# Designing a minibinder for cyclic pyranopterin monophosphate synthase

The target is cyclic pyranopterin monophosphate synthase.

Target sequence: MLSSSSRRCKEDVGEGKEKRRVQLTHVSDTGSAHMVSISEKPVTSRIATAACTVRFSNKTAVSLIRENQMKKGDVLGVARIAGIMAAKRTADLIPLCHPIAISHVTIDLGPGGKGDTIQIRATVACDGKTGVEMEAMTAASTAALTVYDMCKAVDKGMVIDGVRVVLKDGGKSGRWERD

Starting binder: MKDYEKMSLKDLYKLVMEIVNSPGFRSSSDEKQIEQIKEMAKQLAGENDKPILLMVLEEVEEMLKNRRKQ

Predicted structure:
């Protein structure tokens, strides 16, 4: 007798059947280990922060930003809006990310280093079954690209670097912080 | 009153448009930037977009406030 069939398996079956609809994967149903599924993760408050840096080749653009004198307008405000929108659009850009109902986005950016960087931190929160670290990284990166675009007439040598998750919390593994 | 979380998407969108079309905002911002912000706000039309539209509203308010300090 095949262990998977008798019930409605053939209708039908196998332990697997549960996962067929339920059921049928490597994580097999028969024991217990196979009851793991993403659909059974709890909905929790989830948060992630990502960071990155725009490094300038000289101090001119950062001085103009600090004094709010860029001719094309408020660099930091526009970059924040772009980052906020990017968090929303992450599933459009990253093929394996599903759309998430974001509850909050904060984009912090401003001068750093020896007056030759803009430091960026994006924090994203949701109530859901999966983390938001991809949304946070997409937001920080897009804010950085927006800074680059608005400043490229003044500095052609900018480098965007250091895109990384620095904080993640709210999943089963608990709070994680870089360093 | 700034109880934006109780406002509808339609009313939040309308408020964003009032801010970006205001004389203070228009006189201190690039016209291309203003149009880009308007286009972004138009894309926030779904029920799940309300938190994002709130963040955009708060940011355009802050941008207007910072321009007045200049």
């Amino acid at each position: 007798m095949l262990s998977s069939s008798s019930r409605r398996c053939k209708e039908d079956v196998g332990e697997g059947k549960e996962k067929r609809r339920v059921q049928l994967t490597h994580v097999s149903d028969t024991g217990s280990a196979h009851m793991v599924s993403i659909s059974e993760k709890p909905v929790t408050s989830r948060i992630a922060t990502a960071a990155c840096t725009v490094r300038f080749s000289n101090k001119t653009a950062v001085s103009l930003i600090r004094e709010n004198q860029m001719k094309k307008g408020d660099v930091l405000g526009v970059a924040r809006i772009a980052g906020i929108m990017a968090a929303k659009r992450t599933a459009d850009l990253i093929p394996l990310c599903h759309p998430i109902a974001i509850s909050h986005v904060t984009i912090d950016l401003g001068p750093g280093g020896k007056g030759d960087t803009i430091q960026i931190r994006a924090t994203v929160a949701c109530d859901g079954k999966t983390g938001v670290e991809m949304e946070a990284m997409t937001a920080a990166s897009t804010a950085a690209l927006t800074v680059y675009d608005m400043c490229k007439a003044v500095d052609k040598g900018m480098v965007i670097d250091g895109v990384r998750v620095v904080l993640k919390d709210g999943g089963k593994s608990g709070r994680w912080e870089r360093d | 009153m700034k109880d934006y979380e109780k406002m509808s998407l339609k009313d939040l969108y309308k408020l964003v448009m009032e801010i970006v079309n205001s004389p203070g905002f228009r006189s201190s911002s690039d016209e291309k930037q203003i149009e880009q912000i308007k286009e972004m706000a138009k894309q926030l039309a779904g029920e799940n977009d309300k938190p994002i539209l709130l963040m955009v509203l708060e940011e355009v308010e802050e941008m207007l406030k910072n321009r007045r300090k200049q």

Every structure and binding outcome here is a computational prediction, not a measurement.

## The binder's loop and flanking helices

The first variant changes binder Gln43 to Asp, Asp49 to Val and Glu59 to Trp. Gln43 hydrogen-bonds to target Arg89, while Asp49 and Glu59 form salt bridges with target Lys88 and Arg80. The predicted effect is very unfavorable. No reliable pose emerges, possibly because both bridging charges are gone.

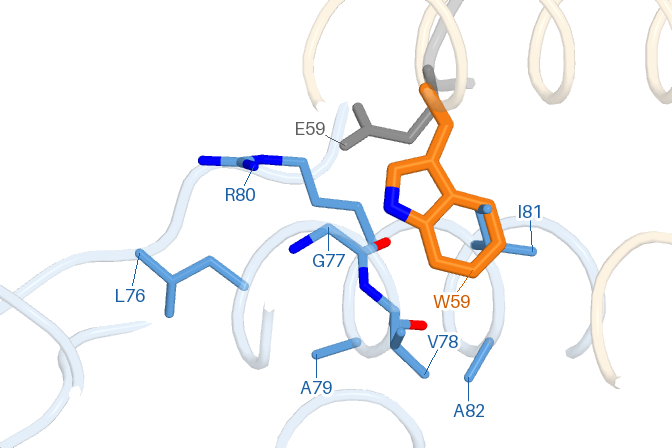
Glu59 to Trp, overlaid on the parent's pose near target Arg80 and Ile81, with the old side chain gray, the new one orange and the target blue. Dashes in these pictures mark polar contacts in a single prediction; only those that persist from model to model count as bonds in the text.

Next come Gln33 to Met, Leu44 to Phe and Asp49 to Leu. Gln33 hydrogen-bonds to the backbone of target Lys72, and Leu44 rests against target Met85 and Lys88. Modelling places this variant far below the parent. Its pose is also uncertain, and both variants so far remove Asp49.

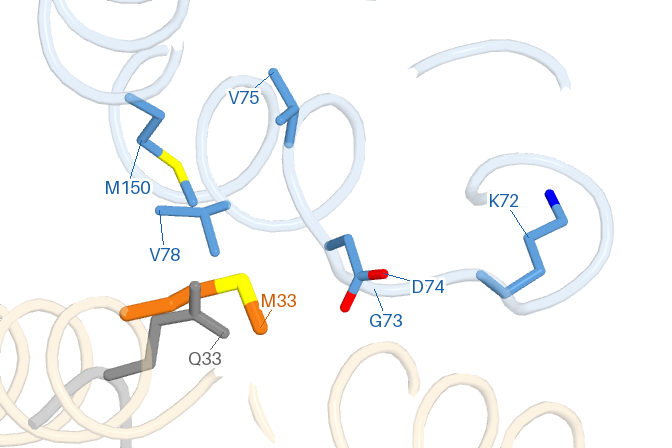
Gln33 to Met near target Lys72, Gly73 and Val78.

Asp49 to Asn alone keeps the shape of the residue facing target Lys88 but removes its charge. The predicted hold is much looser. Again there is no dependable pose, suggesting that the salt bridge is an anchor whose loss could explain both earlier results.

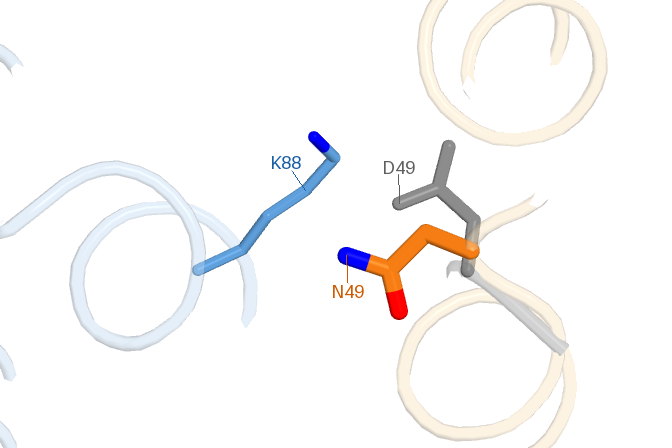
Asp49 to Asn, overlaid on the parent's pose beside target Lys88.

## Helices 2 and 3 along the target's face

Asn66, in binder helix 3, only grazes target Asn68. Changing it to Arg is predicted to be highly favorable, and this becomes the parent. Arg66 forms a salt bridge with target Asp74, which apparently outweighs having the like charge of target Arg80 nearby. Binder Ile52 also gains contact with target Ile84.

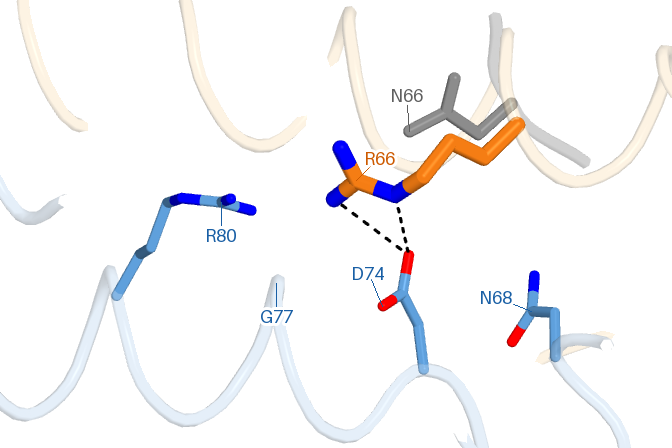
Asn66 to Arg among target Asn68, Asp74 and Arg80.

Ser29, in binder helix 2, has no consistent target contact. Ser29 to Asp lands below the parent in the predictions. The Asp lies against target Lys71 without forming a salt bridge, and the contacts do not explain the drop.

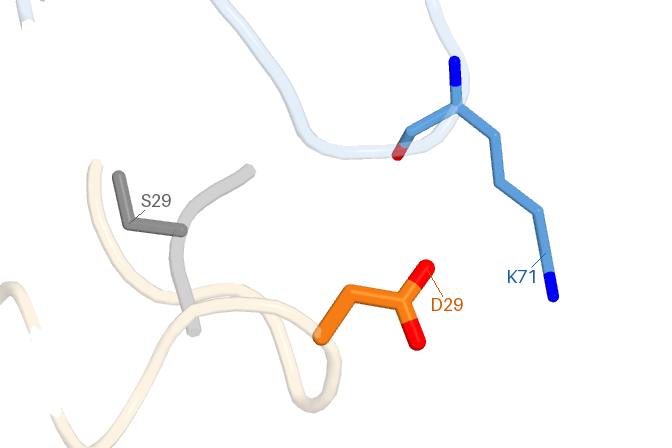
Ser29 to Asp near target Lys71, with the parent overlaid on the variant's pose.

The next variant pairs Ile52 to Tyr with Glu59 to Ala. Ile52 sits against target Ile84, Lys88 and Ile102, and Glu59 lies along target Gly77 and Ile81 while bridging to Arg80. The modelled grip loosens. Tyr52 adds contact with target Met85 and hydrogen bonds to the backbone of Ile84 and Lys88, but Ala59 touches only Ile81, and binder Asp49 stops packing against Lys88. Either the lost Arg80 bridge or crowding by the ring could be responsible.

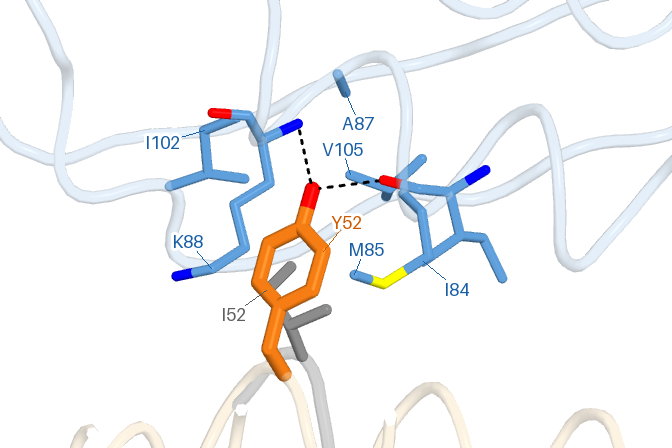
Ile52 to Tyr amid target Ile84, Met85, Lys88 and Ile102.

Met40 to Ile comes with Pro51 to Val. Met40 touches target Ile81 and Met85, while Pro51 only skims target Ile102 and Ser103. The pair is computed to be favorable, and both are carried forward. Ile40 keeps the Met85 contact, and Val51 settles against Ser103. Compact, branched side chains may fit better here, though neither is tested separately.

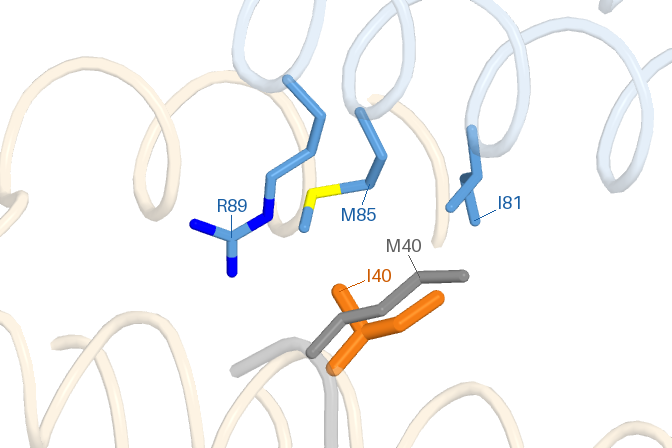
Met40 to Ile near target Ile81, Met85 and Arg89.

Ile37 to Leu and Asp49 to Asn alter the residues that meet target Ile81 and Lys88, respectively. The prediction falls far below the parent. No trustworthy pose forms, as with Asn49 alone, so this says little about Leu37.

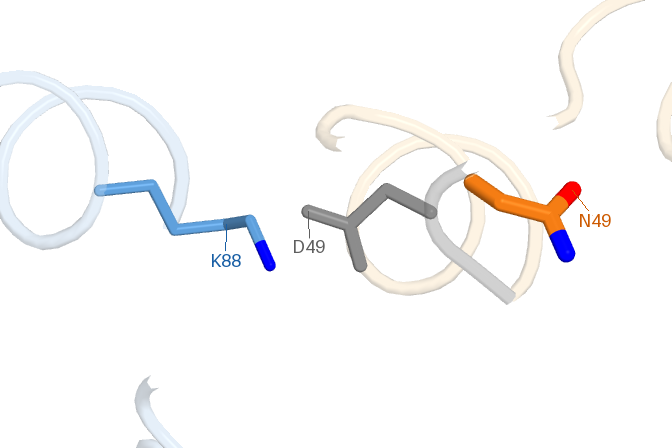
Asp49 to Asn beside target Lys88.

The next variant combines Asp30 to Gln, Gln33 to Ile and Met55 to Leu. On the target, Asp30 brushes Lys72 and Gly73, Gln33 touches Val78 and bonds to the Lys72 backbone, and Met55 contacts Ile84, His104 and Val105. The predicted hold tightens, and all three enter the parent. Ile33 trades the hydrogen bond for packing against Gly73 and Val78, Leu55 keeps the same partners, and Gln30 just grazes target Asp74. Better nonpolar packing or less negative charge near Asp74 may help, but the contributions cannot be separated.

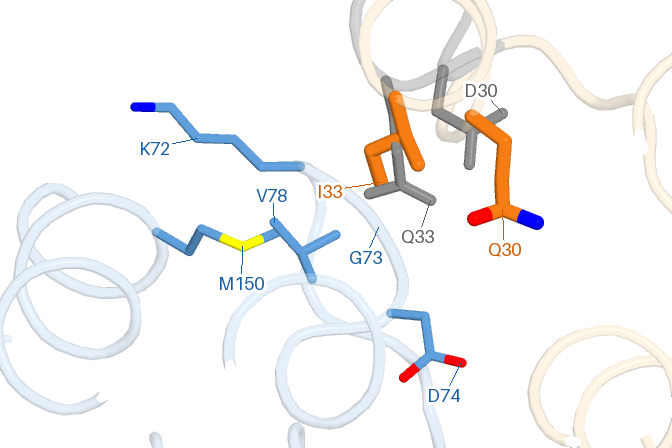
Gln33 to Ile and Asp30 to Gln near target Lys72, Gly73, Asp74 and Val78.

## The interface rim and the helices behind it

In this parent, Ser29 lightly touches target Lys71, Lys72 and Gly73. Ser29 to Asp is now predicted to be strongly unfavorable. The binder shifts, leaving Asp29 without a steady partner. Binder Tyr13 and Val56 reach target Met85 and Ile84, but Ile33 and Ile37 lose their packing, which is probably the greater cost.

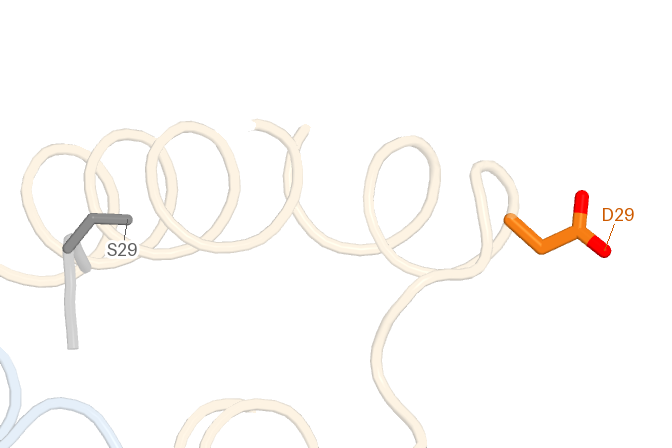
Ser29 to Asp, with the parent overlaid on the variant's pose.

Leu15, in binder helix 1, makes no regular target contact. Leu15 to Glu ranks far beneath the parent in the modelling. Glu15 makes none either, yet the pose moves: binder Ile33 leaves target Gly73, and binder Gln43 and Glu47 lose their hydrogen bond and salt bridge to target Arg89. The Leu may support the binder's own fold in a way a charged residue cannot.

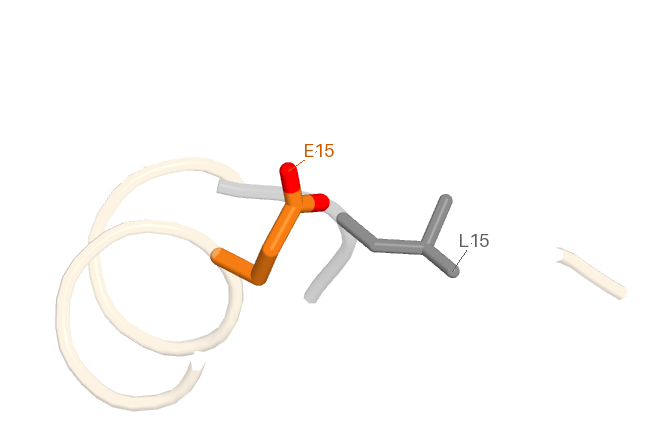
Leu15 to Glu, with no target residue close enough to draw.

Glu18 to Ala, Ser29 to Asp and Ala45 to Tyr come together. Of the old residues, only Ser29 reaches the target, brushing Lys71 through Gly73. The computed hold is far weaker. Asp29 lies against target Lys71 and Lys72, while Ala18 and Tyr45 stay out of contact. Binder Ile33, Gln43 and Leu44 lose their links to target Gly73, Arg89 and Lys88, respectively. Asp29 alone could account for the drop.

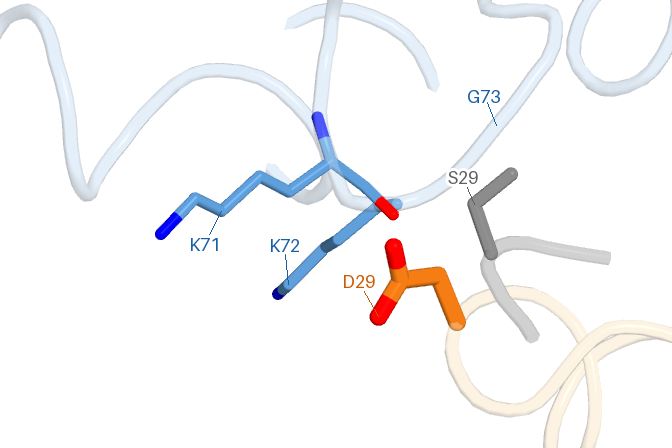
Ser29 to Asp beside target Lys71, Lys72 and Gly73.

Gln43 to Glu puts a charge on the residue that hydrogen-bonds to target Arg89. It has essentially no predicted effect, and the parent keeps Gln. Glu43 forms a salt bridge with Arg89 while binder Glu47 loses its own, so one bridge seems simply to replace another.

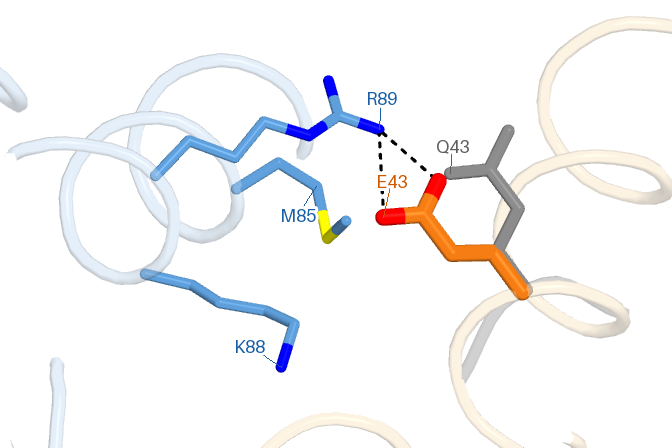
Gln43 to Glu near target Met85, Lys88 and Arg89.

Ile37 to Gly removes the side chain resting on target Ile81. Modelling puts it far behind the parent. Gly37 has no lasting contact, and the pose shifts. Binder Val56 reaches Ile81 instead, but binder Ile33, Leu44 and Glu47 lose their contacts with target Gly73, Met85 and Arg89. Glycine probably both leaves a cavity and weakens helix 2.

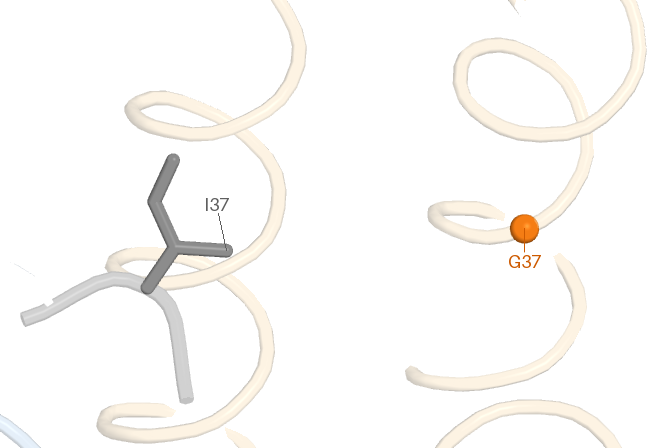
Ile37 to Gly, with the parent overlaid on the variant's pose.

Asp11 to Glu is paired with Val60 to Ser. Asp11 has no stable target contact, and Val60 only skims target Ile81. The predicted grip is much looser. The new residues behave like the old ones at the interface, so contacts offer no explanation. Ser60 might weaken the binder's internal packing.

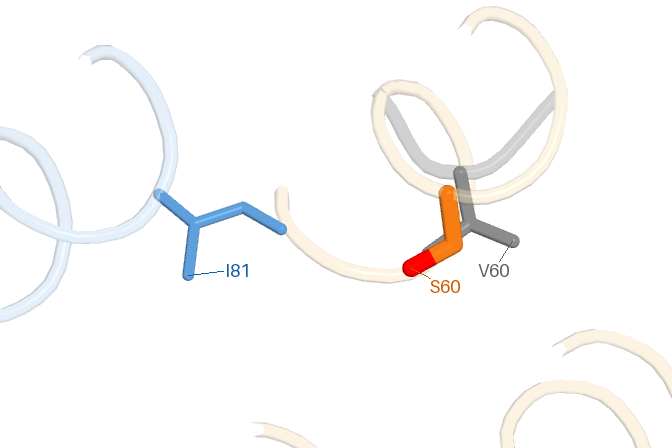
Val60 to Ser beside target Ile81.

Ser29 to Asp also appears with Leu54 to Arg. Ser29 grazes target Lys71 through Gly73, while Leu54 has no steady partner on the target. The predicted effect is highly unfavorable. Asp29 touches target Lys72 and Arg54 finds no partner, while binder Ile33 loses target Gly73 and binder Glu47 loses target Arg89. Asp29 again seems to unsettle helix 2, leaving the role of Arg54 unknown.

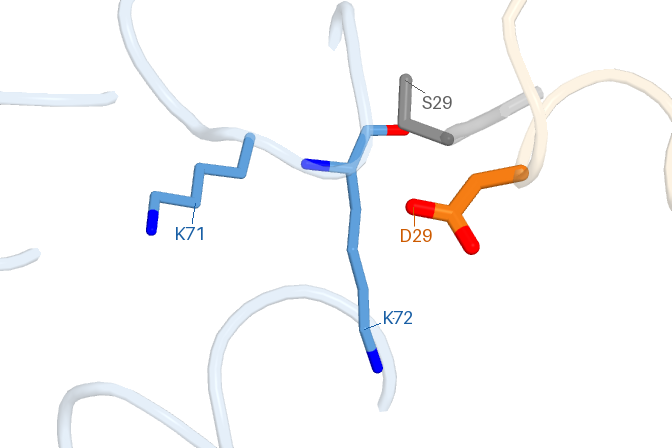
Ser29 to Asp near target Lys71 and Lys72, with the parent overlaid on the variant's pose.

## What the target wants from a binder

The best design carries Asp30 to Gln, Gln33 to Ile, Met40 to Ile, Pro51 to Val, Met55 to Leu and Asn66 to Arg. It is predicted to bind far better than the starting binder, with a confidently modelled interface.

Best design: MKDYEKMSLKDLYKLVMEIVNSPGFRSSSQEKIIEQIKEIAKQLAGENDKVILLLVLEEVEEMLKRRRKQ

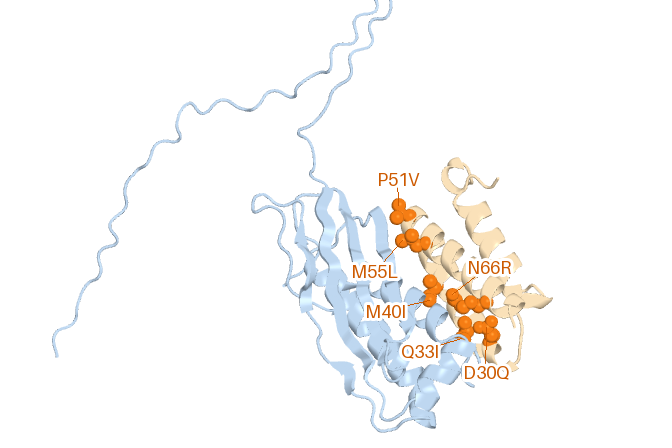
The final complex, with the target pale blue, the binder pale orange and side chains that differ from the start as orange spheres.

The predictions favor a nonpolar center. In binder helix 2, Ile33, Ile37, Ile40 and Leu44 cover target Val78, Ile81 and Met85. In helix 3, Val51, Ile52 and Leu55 cover target Ile84 and Ile102 through Val105.

Around that center they favor complementary charges, most clearly binder Asp49 against target Lys88 and binder Arg66 against target Asp74. Binder Glu59 pairs with target Arg80 and binder Glu47 with target Lys88 and Arg89, while either Gln or Glu at binder position 43 serves Arg89.

They argue against removing the charge at binder position 49, stripping the side chain at 37, or placing Asp at 29 despite the nearby target lysines. They also disfavor replacing binder Leu15 with Glu, even though that position lies outside the interface.